The target is type II secretion system protein N from Yersinia bercovieri.

Target sequence: IKKMMLFSQKRFDDNSKDIVNVIDNNANYPIYTSEVRLVGILEHTDETKSIAILQSNGRQKSYFIHDEISDGTTIVKILTDKIILNKKGSYFLLRIL

Starting binder: QKRIEDFEVPGGLHLRFRFDELSDDRSTATITISANGKSSTLPLRASSAEEAVKLMRLIVDGFENGDPDGARILTALLSDEEEEQ

All structures and outcomes here were computed rather than measured, with each change judged by how a prediction model rated the interface.

## Mutant 1: L44I and L55K

Binder L44, on strand 4, rested against target L42, and L55, on helix 1, against target V39 and I53. The pair was predicted to be harmful, and no reliable binding mode emerged. Lysine may have put a charge in a hydrophobic patch, though the isoleucine could also have contributed.

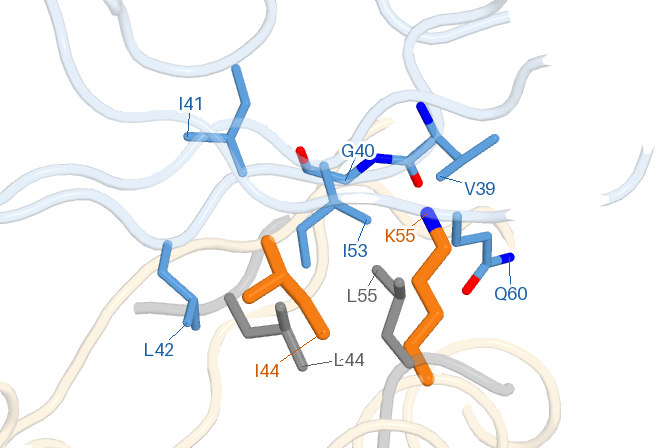
L55K and L44I laid onto the earlier pose near target V39, L42 and I53, with old side chains gray, new ones orange and target residues blue. Dashes in these pictures mark polar contacts in a single prediction; the description keeps to bonds found in a majority of the models.

## Mutant 2: L58A and R72L

Binder L58, on helix 1, lay against target Q60. R72, on helix 2, hydrogen-bonded to the backbone of target S62 and formed a salt bridge with target D67. The predicted effect was negative, leaving the binder's placement uncertain. Alanine offers less packing surface and leucine cannot replace arginine's polar bonds, so either loss could have mattered.

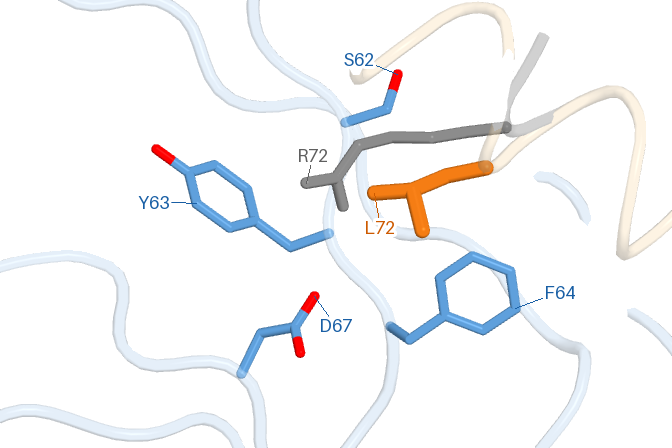
R72L beside target S62, F64 and D67.

## Mutant 3: P43N and D69E

Binder P43, on strand 4, touched target E43 and shared a backbone hydrogen bond with it. D69, on helix 2, bonded to target S62's backbone and side chain. These substitutions were predicted to be helpful, and the mutant became the best design so far.

The hydrogen bonds survived and the longer E69 also reached target K61, although binder L55 lost target V39. Asparagine has the backbone NH that proline lacks, which may have favored strand pairing.

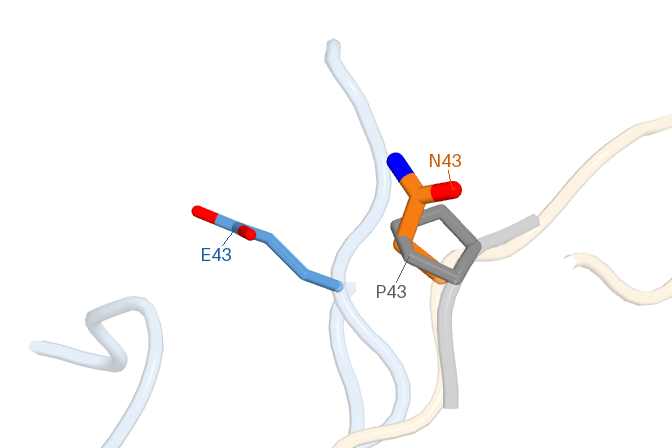
P43N beside target E43.

## Mutant 4: S47W and R72H

Binder loop residue S47 touched target L97, while R72 bonded to the backbone of target S62. Together, the substitutions had a negative predicted effect. Yet W47 met target I96 and L97, and H72 kept the backbone bond while adding contacts with target S62 and F64. These contacts did not explain the decline.

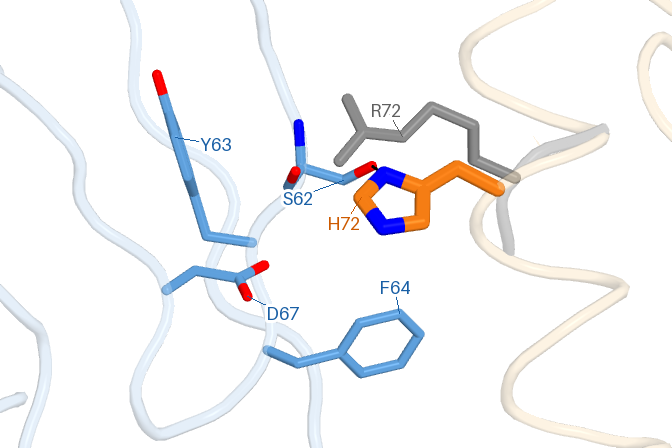
R72H near target S62, F64 and D67.

## Mutant 5: S40D and A46E

On strand 4, binder S40 grazed target H44, and A46 only brushed target V39 and I96. This mutant was predicted to be very harmful and had no dependable pose. A large, charged glutamate plausibly fitted badly beside those hydrophobic residues, but aspartate's share was unknown.

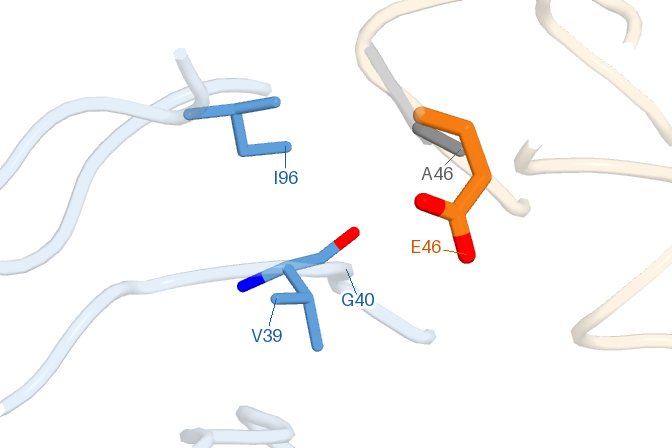
A46E laid onto the earlier pose near target V39, G40 and I96.

## Mutant 6: A46V and A76T

Binder A46 lay at the edge of target V39 and I96, and A76, on helix 2, sat against target F64. The predicted effect was negative.

V46 skimmed target V39 and G40, and T76 stayed on F64. Binder I73 and L77 gained packing, but S47 lost target L97 and E69 lost a bond to target S62. The branched side chains may have nudged the fit.

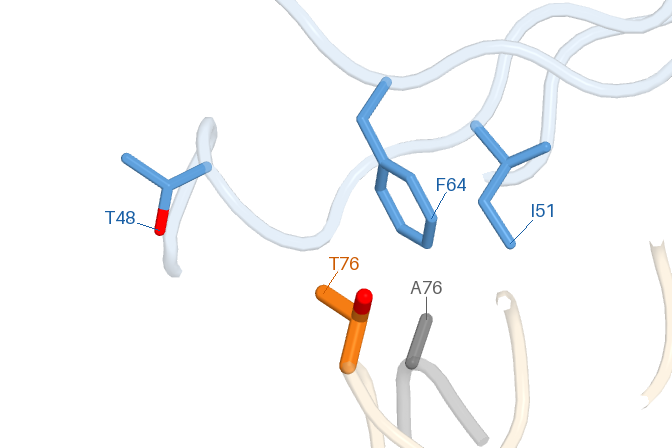
A76T beside target T48, I51 and F64.

## Mutant 7: N43F and E69K

Binder N43 paired with the backbone of target E43, while E69 touched target K61 and bonded to S62. The changes were predicted to be harmful, with no convincing arrangement of the complex. Lysine may have been repelled by target K61 and could not accept glutamate's hydrogen bonds, though phenylalanine was not tested separately.

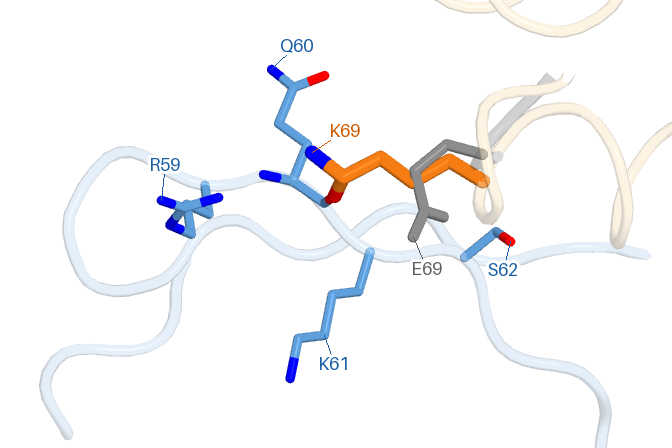
E69K near target R59, K61 and S62.

## Mutant 8: L42F and R45L

On strand 4, binder L42 contacted target L42 and H44. R45 bonded to the backbone of target I41 and touched T80 and I96. The pair was predicted to be harmless but no improvement, and was not kept.

F42 additionally reached target K49. L45 retained the backbone bond, which needs no particular side chain, and lay against target D81 and I96.

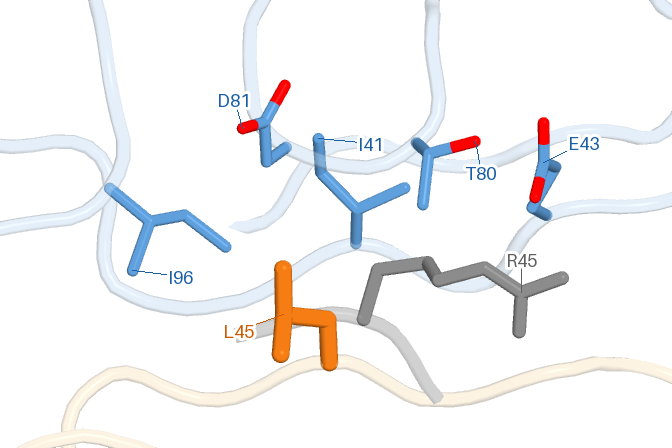
R45L among target I41, T80, D81 and I96.

## Mutant 9: R45L and D80E

Binder R45 again started against target I41, T80 and I96, and D80, on helix 2, formed a salt bridge with target K49. The predicted effect was neutral, so the best design so far stood.

L45 behaved as before, E80 only grazed K49, and binder S47 lost target L97. Neither arginine's charge nor this salt bridge seemed essential.

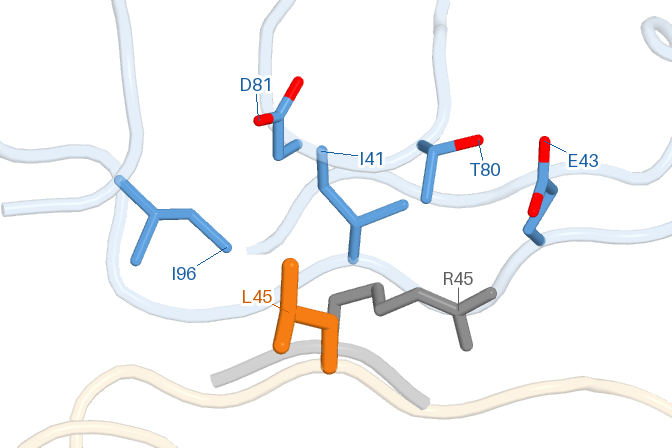
R45L near target I41, D81 and I96.

## Mutant 10: A46L and S47D

Binder A46 lightly touched target V39 and I96, and S47 rested on target L97. The predicted effect was strongly negative, and the model could not place the binder with confidence. Every enlargement of A46 had now accompanied a decline, suggesting limited room, although aspartate beside hydrophobic L97 could also have hurt.

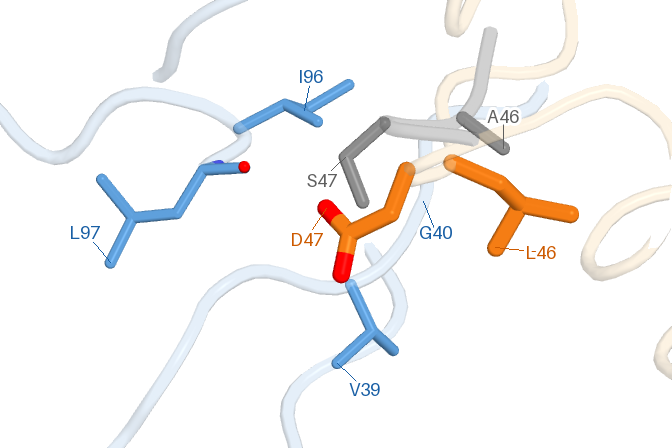
S47D and A46L laid onto the earlier pose near target V39, I96 and L97.

## Mutant 11: I31L and L42R

Binder I31, on strand 3, brushed target L42, and binder L42 lay on target L42 and H44. The substitutions were predicted to be harmless, without benefit, and were set aside. The pose shifted, but both positions kept their partners. Arginine's long hydrocarbon stem may have stood in for leucine.

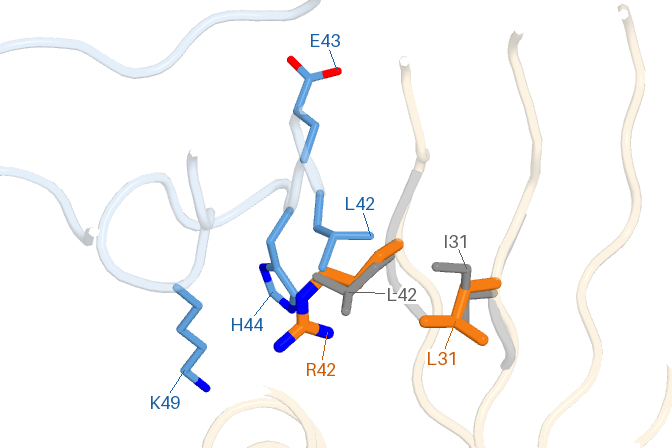
L42R and I31L near target L42, H44 and K49.

## Mutant 12: S40E and S47A

Binder S40 had only slight contact with target H44, and S47 touched target L97. The predicted effect was positive, making this the best design so far.

E40 hydrogen-bonded to H44 and formed a salt bridge with target K49, as suits a long acidic side chain. A47 exchanged the L97 contact for a backbone bond with target V39, apparently extending the strand pairing. Either could have supplied the gain.

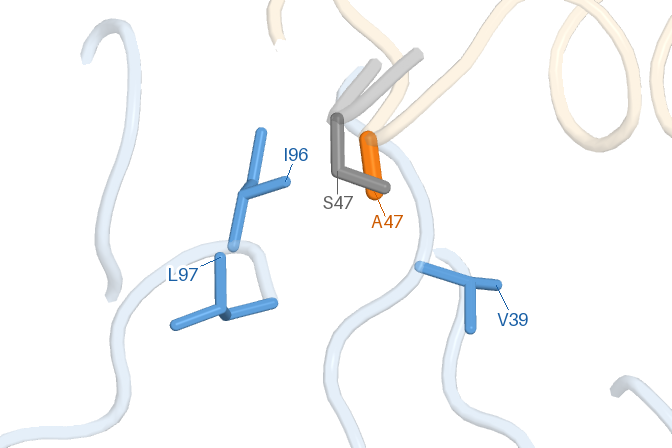
S47A near target V39, I96 and L97.

## Mutant 13: E40W and R72L

Binder E40 engaged target H44 and K49. R72 bonded to target S62's backbone, lay on F64 and formed a salt bridge with D67. This pair was predicted to be very harmful.

W40 found no stable partner, and L72 merely grazed target I51, S62 and F64. Binder R45 also traded target I96 for T80. Removing polar anchors at both sites probably caused the drop.

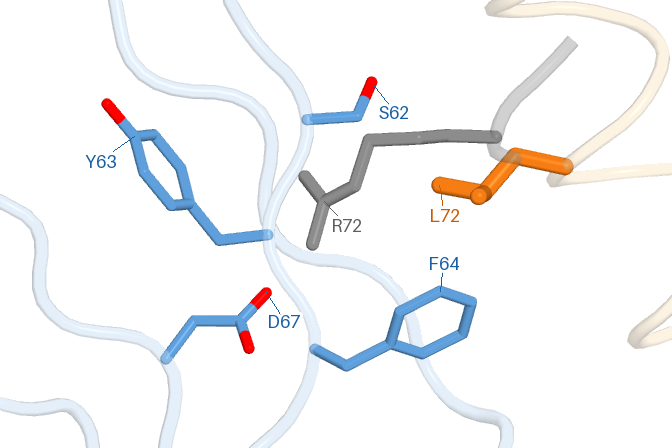
R72L near target S62, F64 and D67.

## Mutant 14: L42F and L55I

Binder L42 rested on target L42 and H44, and L55 on target I53. The combination was predicted to be helpful and became the best design so far.

F42 spread onto target K49, while I55 stayed on I53. Since L42F had brought no gain in mutant 8, the benefit may have come from isoleucine's shape or from having E40 near the ring.

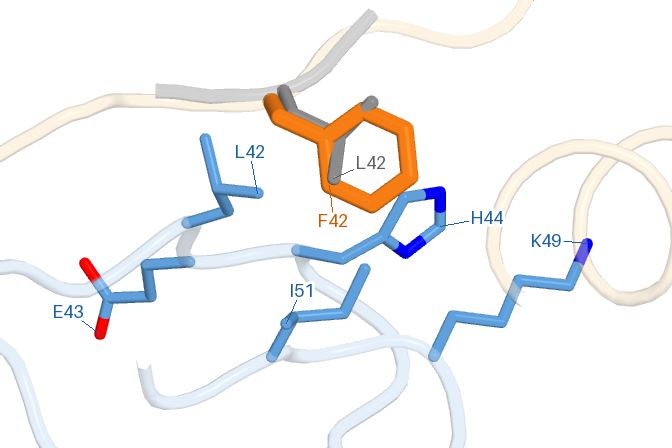
L42F beside target L42, H44 and K49.

## Mutant 15: E40N and A47F

Binder E40 bonded to target H44 and K49, and A47 to the backbone of target V39. The predicted effect was negligible, and neither substitution was retained.

N40 kept the H44 bond but lost the salt bridge. F47 kept the backbone bond and covered target I96 and L97, while binder L58 and I73 lost target I53 and I51, respectively. Gains and losses may have cancelled.

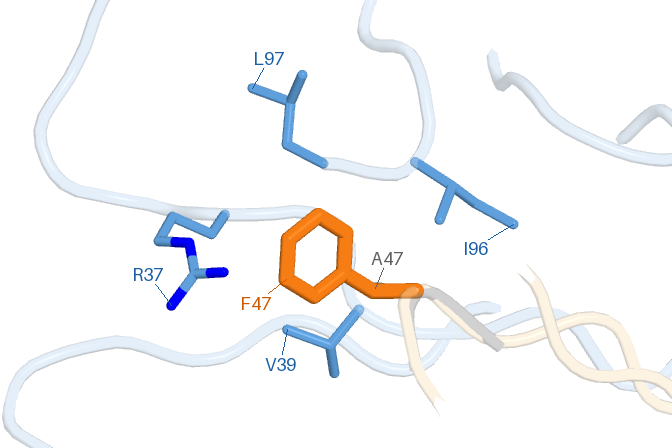
A47F near target V39, I96 and L97.

## Mutant 16: T41V and R45L

Binder T41, on strand 4, skimmed target E43 and H44, while R45 bonded to target I41's backbone and touched I96. The predicted effect was positive, and both substitutions were kept.

V41 remained peripheral, and L45 preserved arginine's contacts while adding target D81. R45L had appeared in two neutral mutants, so valine's preference for strands, or the altered surroundings, may have made the difference.

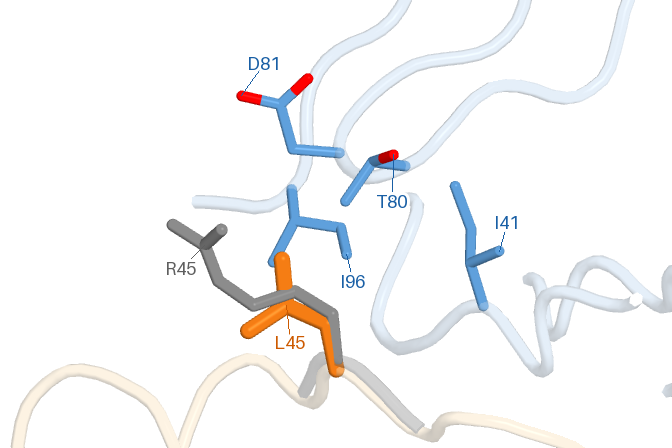
R45L among target I41, D81 and I96.

## The final design

Mutant 16 was the best overall, with a confidently predicted interface rated far above the starting one. It carried S40E, T41V, L42F, P43N, R45L, S47A, L55I and D69E.

Final binder: QKRIEDFEVPGGLHLRFRFDELSDDRSTATITISANGKSEVFNLLAASAEEAVKIMRLIVDGFENGDPEGARILTALLSDEEEEQ

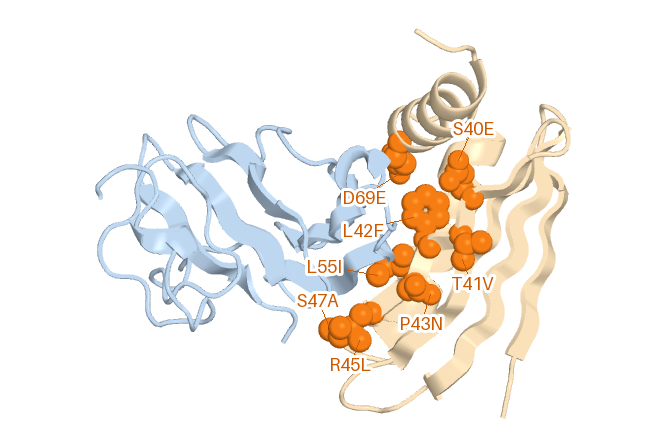
The final complex, with the target pale blue, the binder pale orange and the changed side chains as orange spheres.

## What this target wants

The predictions favor backbone pairing of binder positions 43, 45 and 47 with target E43, I41 and V39. They also favor hydrophobic packing: binder I31, F42, L44 and I59 on target L42, I55 and L58 on target I53, and I73 on target I51 and F64. Positions 42 and 45 accepted either arginine or a hydrophobic residue.

Around this core, the predictions favor glutamate at binder position 40 facing target H44 and K49, an acidic residue at 69 beside target S62, and arginine at 72 reaching target D67. Binder D80 paired with target K49 but seemed less critical and lay near the like-charged target D46.

The predictions argue against enlarging binder A46, replacing R72, or placing lysine at 55 or 69, aspartate at 47, or tryptophan or aspartate at 40. All substitutions were tested in pairs, so each individual preference remains an inference.